Substitutions in an antibody Fv against a SAM domain-containing protein

The target is a eumetazoan SAM domain-containing protein, possibly just one domain of it: MASSGSDMSFWIGFFKEAGIPAGDAANYAVTFSDNRITRSMLLDLNKEYLNDMGITILGDVIAILKHSKTVFNQVPE

The starting Fv, with heavy chain (HC) and light chain (LC) each numbered sequentially: VH: EVQLLESGGDLIQPGGSLRLSCAASGVTLSNYALSWVRQAPGKGLEWVSIIITADYILYADSVKGRFTISRDNSKNTLYLQMHSLRAEDTAVYYCAREPSSTQMGVWGKGTTVTVSS VL: DIVMTQSPSFLSASVGDRVTITCRASQGINYYLAWYQQKPGKAPKLLIQATSTLQSGVPSRFSGSGSGTEFTLTISSLQPEDFATYYCQQDSGNSITFGQGTKVEIK

Folding the sequences together gives this model.
Amino acid sequence: MASSGSDMSFWIGFFKEAGIPAGDAANYAVTFSDNRITRSMLLDLNKEYLNDMGITILGDVIAILKHSKTVFNQVPE
Amino acid sequence: EVQLLESGGDLIQPGGSLRLSCAASGVTLSNYALSWVRQAPGKGLEWVSIIITADYILYADSVKGRFTISRDNSKNTLYLQMHSLRAEDTAVYYCAREPSSTQMGVWGKGTTVTVSS
Amino acid sequence: DIVMTQSPSFLSASVGDRVTITCRASQGINYYLAWYQQKPGKAPKLLIQATSTLQSGVPSRFSGSGSGTEFTLTISSLQPEDFATYYCQQDSGNSITFGQGTKVEIK
Repeated sequence: MASSGSDMSFWIGFFKEAGIPAGDAANYAVTFSDNRITRSMLLDLNKEYLNDMGITILGDVIAILKHSKTVFNQVPE
Repeated sequence: EVQLLESGGDLIQPGGSLRLSCAASGVTLSNYALSWVRQAPGKGLEWVSIIITADYILYADSVKGRFTISRDNSKNTLYLQMHSLRAEDTAVYYCAREPSSTQMGVWGKGTTVTVSS
Repeated sequence: DIVMTQSPSFLSASVGDRVTITCRASQGINYYLAWYQQKPGKAPKLLIQATSTLQSGVPSRFSGSGSGTEFTLTISSLQPEDFATYYCQQDSGNSITFGQGTKVEIK
């Protein structure tokens, strides 16, 4: 099934907010979409799952996991 | 071999409009982060805009509201639509594919825009 | 906006010299810094990505280091083809910004 443009835009924004450069943010967004990762799964992410998806640069893994917790815990004012 | 080629640069009066094109060969442009970067005569590099998807686009403050970046996947081409041009928009405009951990970056040769009375 | 400041803006050197160029970010950018080389009339060429990762075809005399806010490009033995302008560039957050450039000229 084709993924929607809004799913891609959310993931690109998520990775950019984590500090990932634009080129890798685009690649990681495709990877998350291809692996059917959803917003509800953010606290379920771990190093092993990211590595299984080919995301192996440790600095990126740490940044993604830290940002996942921030996004999940965020409370609008 | 991946190549990017800009076109559409011209001499234009202030307030005018111009559309720049960047044709790609050796790569399909879809799903890549693509940028426009400009360089005024004798000056340094200035980022103008980036498109990552049709729904994720950023602009430098200096061009926001006047320039529109877009991508036509059927023509494998990146565009920069420029309106309300000013003298300070005079520059060589480069298109570029942003580098990643798995793909090297690519730059075009540039196209010259001159905004002058 | 993250301001990138290069030092020096201008550098005169001889073939064989060791050249060091510094780039400072106005806030932390982790390791997301690139170095570009530009010769007159030509498009910029990417030398180094992610602070220290040499791009394919770039001579090993080029190296990069740093983290956070302070970064360095080093040319261990300057060659005639290395006389050019060098730019640092960050891609961390909602903008991309370049340093003002460092011109390396023949002494």

All structures and outcomes here are computed, and none has been confirmed by experiment.

The first trial is HC L58Y+T102R. HC L58 has no steady contact, and HC T102 grazes target N27 (residues without a chain label are the target's). Against the starting design, predicted binding is about equivalent, so the start remains the current lead. HC Y58 finds no partner, while the long HC R102 packs against N27 and Y28 and hydrogen bonds to T31 and the M53 and G54 backbone. The contacts don't explain why this brings no gain.

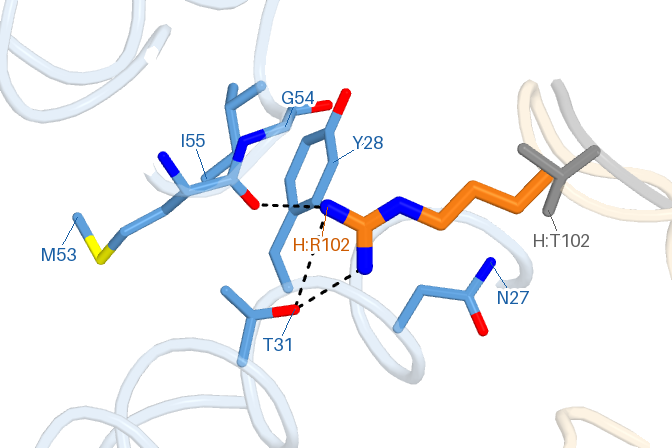
HC T102R near N27, T31 and G54, with the old side chain gray, the new one orange and the target blue. Throughout, dashed lines are the polar contacts of just the one model drawn; the text follows the consensus of the predictions, so the two can differ.

Next is HC I52L+S100K. HC I52 rests on I12, A22 and A26, while HC S100 sits against G23 and D24 and hydrogen bonds to N27. This mutant should bind far less avidly than the current lead. The model cannot place it reliably. Leucine's different branching or lysine's length may disturb a close fit.

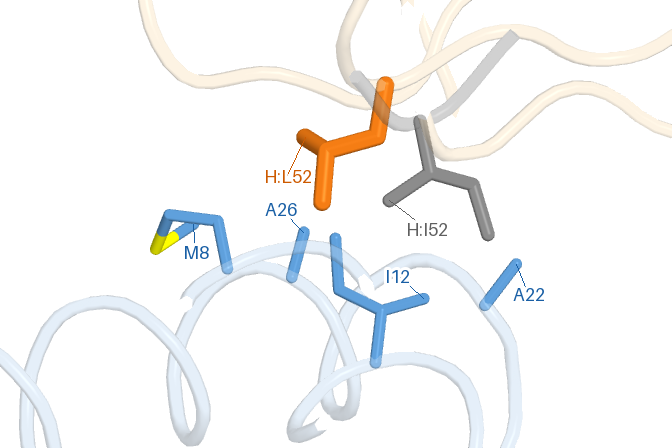
HC I52L overlaid on the earlier pose, near I12, A22 and A26.

In HC Y56F + LC D91T, the tyrosine being replaced covers I12, G13 and K16. The aspartate forms a salt bridge with K16, touches P21 and hydrogen bonds to the A22 backbone. The modelled complex shows severely impaired binding, with no dependable pose. Losing the charge opposite K16 is a plausible cause, though the missing tyrosine hydroxyl could also matter.

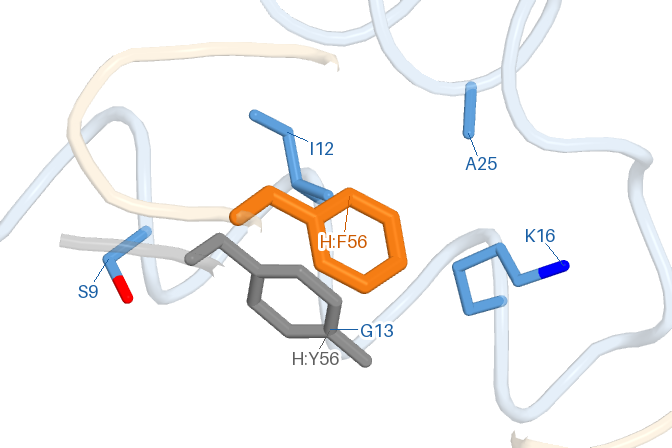
HC Y56F overlaid on the earlier pose, near I12, G13 and K16.

HC T102R + LC Y31V+G93V changes the threonine beside N27, a tyrosine that hydrogen bonds to D60, and a glycine whose backbone bonds to K16. This binder is predicted to outbind the current lead, and replaces it. HC R102 again reaches N27, T31 and the M53 and G54 backbone, while neither valine makes steady contact. The arginine may help, but it brought no net gain alongside HC L58Y, so the credit belongs to the combination.

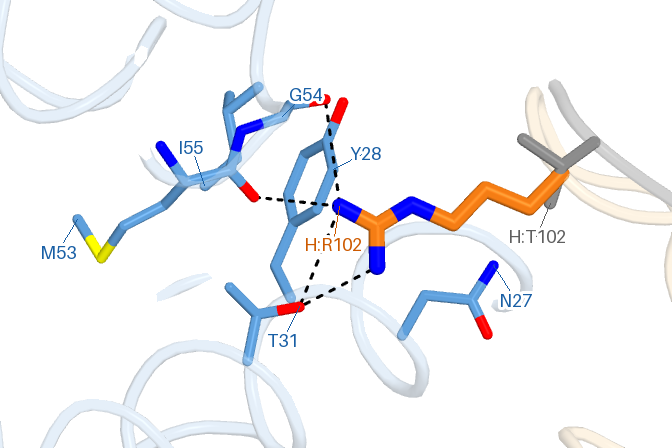
HC T102R near N27, T31, M53 and G54.

Then comes HC Y56W+S100K + LC S92V. HC Y56 lies on I12 and K16, HC S100 meets G23, D24 and N27, and the LC S92 backbone hydrogen bonds to K16. Binding probably deteriorates sharply, and no reliable pose emerges. Every replacement is bulkier, so crowding is one possibility.

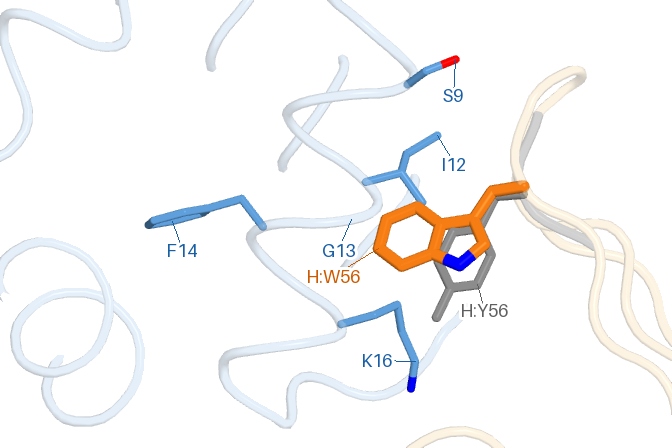
HC Y56W overlaid on the earlier pose, near I12, G13 and K16.

HC S101P+R102G alters CDR-H3, where the serine hydrogen bonds to D24 through both backbone and side chain, and the arginine reaches N27, T31, M53 and G54. The pair is probably much looser than the current lead, and its placement is uncertain. Proline has neither a backbone NH nor a hydroxyl to offer D24, and glycine gives up the arginine's reach.

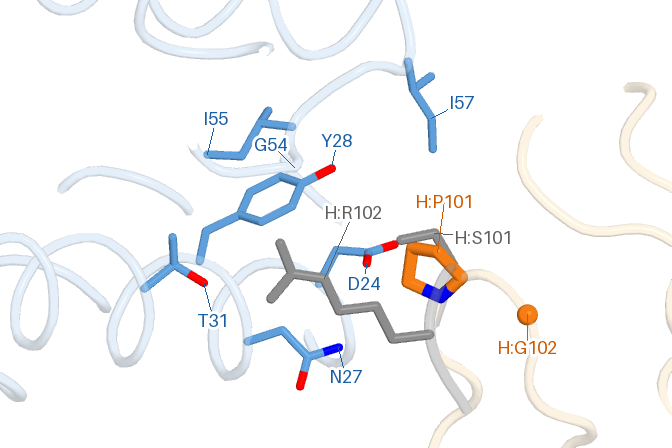
HC S101P+R102G overlaid on the earlier pose, near D24, N27 and T31.

HC Y56S + LC Y32K replaces the ring on I12 and K16 and another that touches G19 and P21 and hydrogen bonds to D60. Predicted binding is far weaker than the current lead's. HC S56 only brushes I12, and LC K32 keeps just G19, with no salt bridge to D60. The lost aromatic surface is the likely cost.

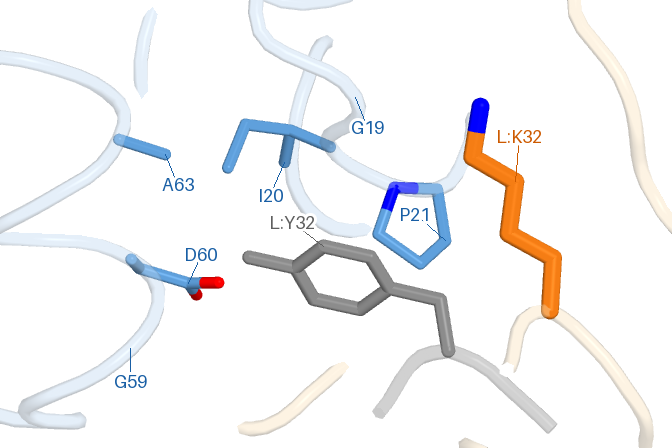
LC Y32K near G19, P21 and D60.

LC Y32N+S92P changes that same LC tyrosine, along with the serine whose backbone bonds to K16. The mutant should bind less avidly than the current lead. LC N32 touches G19 and P21 and hydrogen bonds to the G19 backbone, but seems too short for D60. LC P92 keeps the backbone bond, though HC Y56 loses contact with K16. Either loss could contribute.

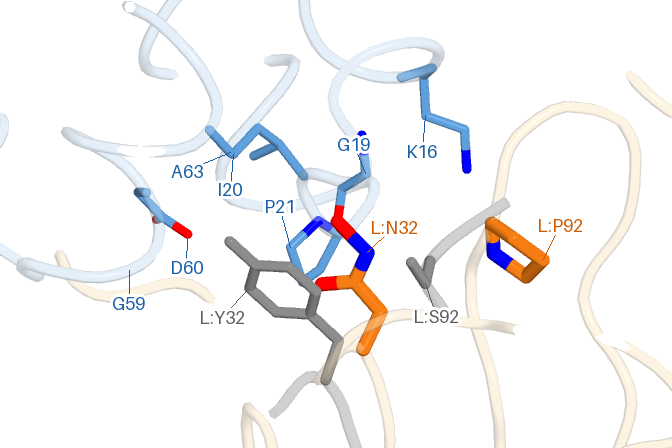
LC Y32N+S92P near K16, G19, P21 and D60.

With HC Y56M + LC S92T, both positions start out contacting K16, and the tyrosine also covers I12. The computed complex shows badly impaired binding and no trustworthy pose. Flexible methionine may be a poor stand-in for a flat ring, although threonine's added branch is also a suspect.

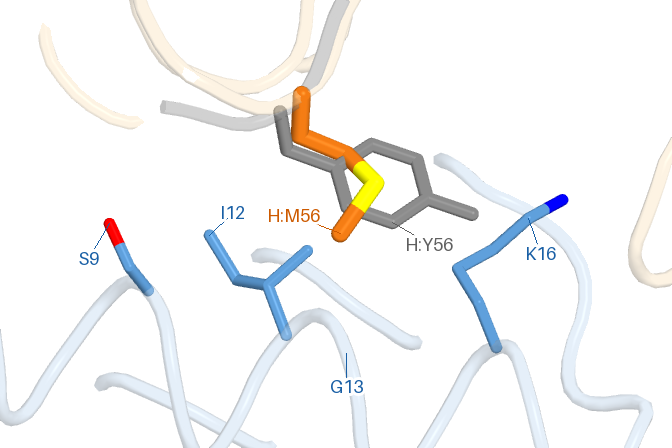
HC Y56M near I12, G13 and K16.

HC Y56E+S100H+R102T swaps the ring over I12, the serine against G23 and D24, and the arginine reaching T31. The binder is expected to underperform the current lead by a wide margin, and the model cannot settle on a pose. The starting design already had HC T102, so a charge beside hydrophobic I12 or a ring crowding G23 seems the likelier problem.

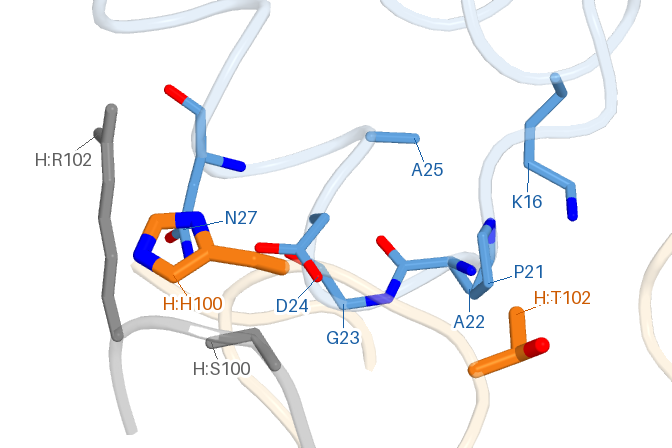
HC S100H+R102T overlaid on the earlier pose, near G23, D24 and N27.

HC D55T + LC D91R removes one aspartate that hydrogen bonds to S9 and another that pairs with K16 beside P21 and A22. Binding probably falls off steeply, with no reliable placement. Arginine would face K16 with a like charge, a plausible cause that cannot be separated from the HC substitution.

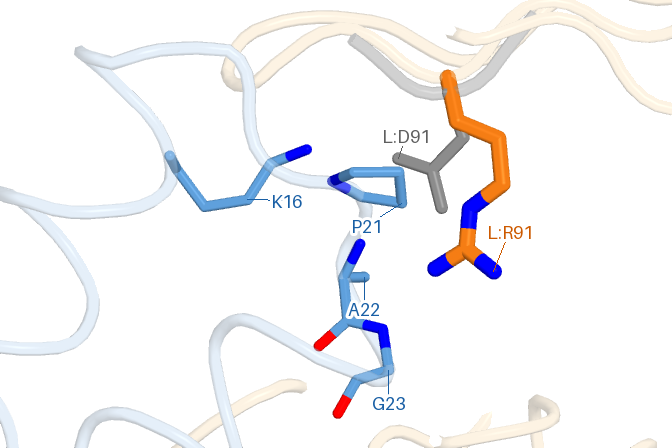
LC D91R overlaid on the earlier pose, near K16, P21 and A22.

In HC Y32S+T53L, the tyrosine has no steady contact and the threonine touches I12. This pair is probably tighter, and becomes the current lead. HC L53 spreads across M8, I12, A26 and V30, while HC S32 grazes A26. Better coverage of this hydrophobic helical surface plausibly outweighs the hydrogen bonds lost in CDR-H3, though the smaller serine may help too.

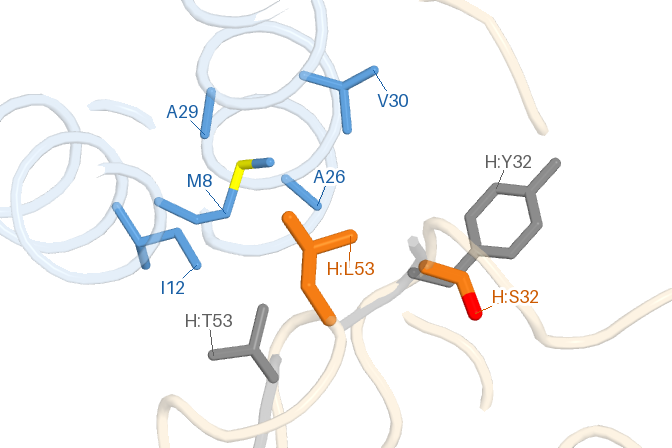
HC Y32S+T53L near M8, I12, A26 and V30, with the old binder laid onto the new pose.

LC V31Y+D91E restores the original tyrosine in place of a valine with no steady contact, and lengthens the acid bonded to K16 and the A22 backbone. Predicted binding is stronger, making this the current lead. LC E91 keeps those bonds and packs against P21 and A22, while LC Y31 only brushes G59. Nearby, LC Y32 regains P21 and its bond to D60. Glutamate's extra carbon may seat the charge better, but its effect is not isolated.

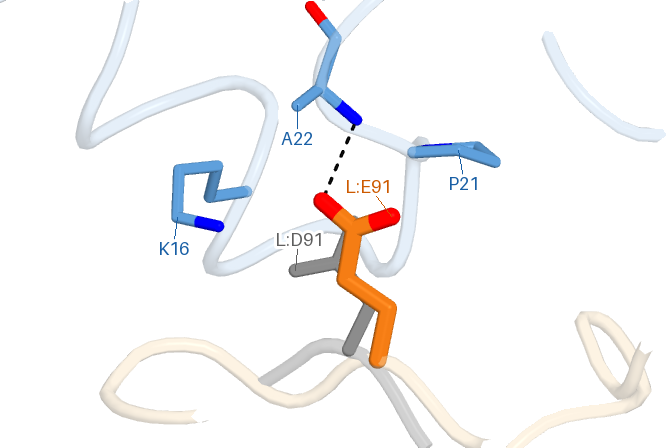
LC D91E near K16, P21 and A22.

HC I52V+Y56R changes the isoleucine now touching I12, K16, A22 and A26, and the tyrosine spanning S9, I12, G13 and K16. The mutant should bind much less avidly than the current lead. HC V52 retains only I12 and A26, and HC R56 only I12. Valine probably leaves a gap, and K16 may repel the arginine.

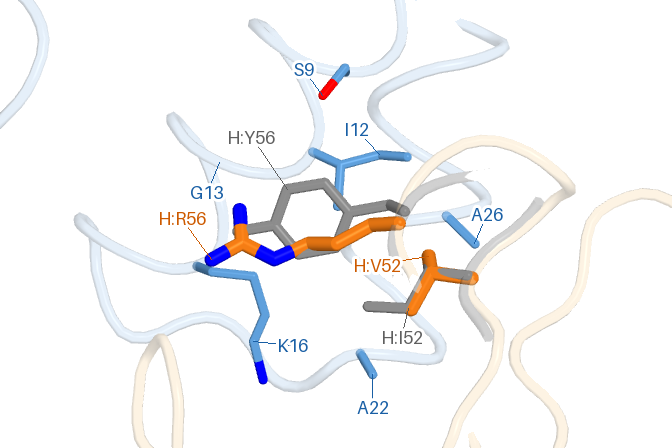
HC I52V+Y56R near I12, K16, A22 and A26.

HC I52L+R102S alters that same isoleucine and the arginine contacting N27 and T31. The model shows heavily impaired binding and no dependable pose. Serine likely cannot reach T31, and leucine may again be the wrong shape beside A22 and A26.

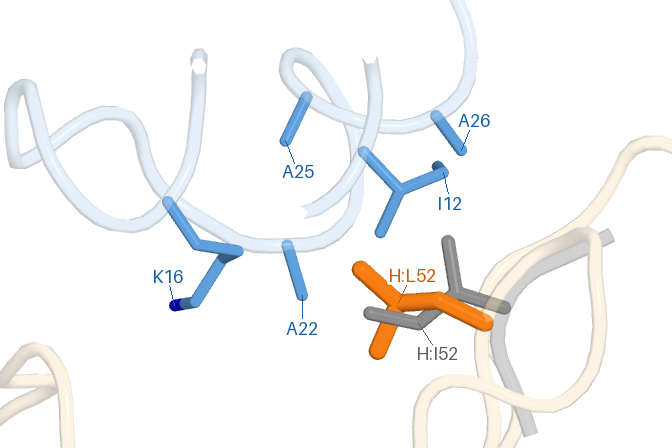
HC I52L near I12, A22 and A26.

HC I52L+L53F+S100N changes both aliphatic residues on I12 and A26, plus the serine bonded to N27. This binder is predicted to fall far short of the current lead, and cannot be placed reliably. HC L52 is again a suspect, but phenylalanine and asparagine both add bulk that may not fit.

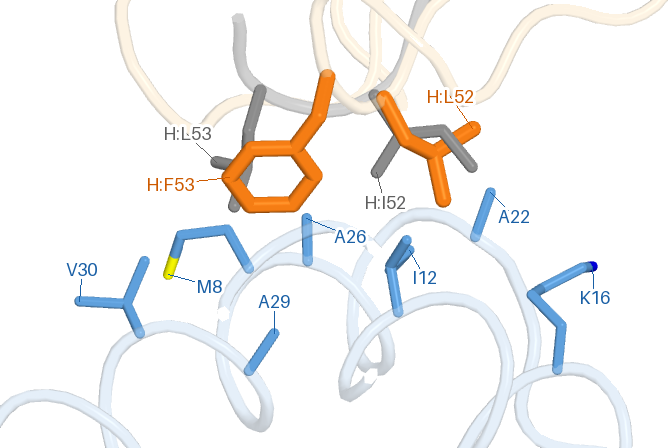
HC I52L+L53F near I12, A26 and V30.

HC E98L + LC E91D changes a glutamate that grazes G23 and shortens the one paired with K16. Binding probably deteriorates greatly. HC L98 brushes A22 and G23, and LC D91 keeps the same partners, so the contacts don't explain the drop. Since earlier leads carried LC D91, suspicion falls more on HC E98L.

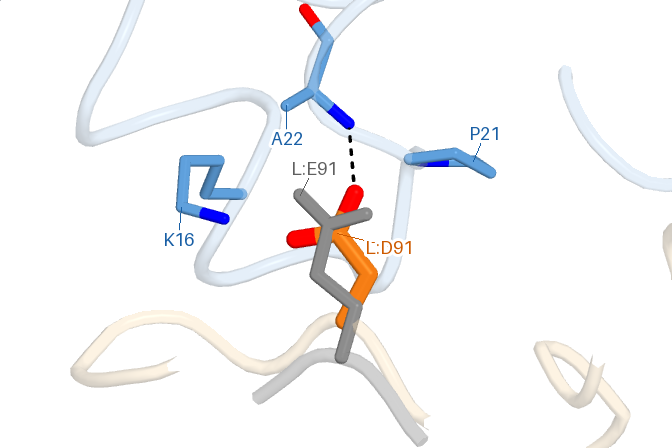
LC E91D near K16, P21 and A22.

The best design overall carries HC Y32S+T53L+T102R + LC D91E+G93V. It is predicted to bind far better than the start, with moderate confidence in the modelled interface. Its sequence is: VH: EVQLLESGGDLIQPGGSLRLSCAASGVTLSNSALSWVRQAPGKGLEWVSIIILADYILYADSVKGRFTISRDNSKNTLYLQMHSLRAEDTAVYYCAREPSSRQMGVWGKGTTVTVSS VL: DIVMTQSPSFLSASVGDRVTITCRASQGINYYLAWYQQKPGKAPKLLIQATSTLQSGVPSRFSGSGSGTEFTLTISSLQPEDFATYYCQQESVNSITFGQGTKVEIK

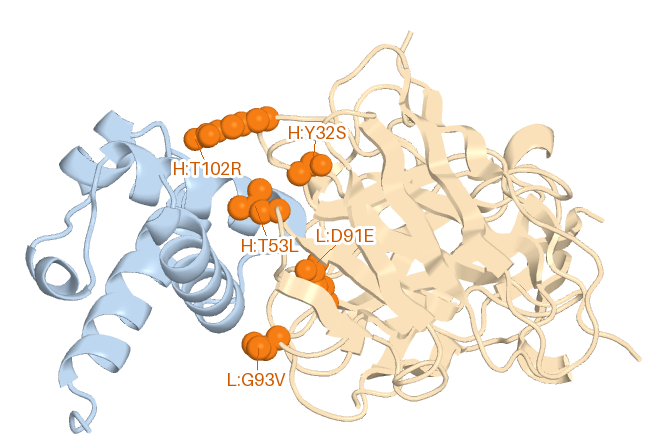
The final complex, with the target pale blue, the binder pale orange and side chains that differ from the start as orange spheres.

Every trial combines substitutions, so preferences at single positions are inferences. On the hydrophobic surface around I12, A26 and V30, the predictions favor isoleucine at HC 52 and leucine at HC 53, with tyrosine at HC 56 lying across S9, I12, G13 and K16. They favor an acid opposite K16 at LC 91, glutamate in the best design, and tyrosine at LC 32 to cover G19 through P21 and reach D60. In CDR-H3, they favor small serines at HC 100 and 101 against G23, D24 and N27, followed by an arginine that reaches T31. They weigh against removing the acid at LC 91 or HC 98, enlarging HC S100, putting proline at HC 101, and replacing HC I52, HC Y56 or LC Y32, even with similar side chains.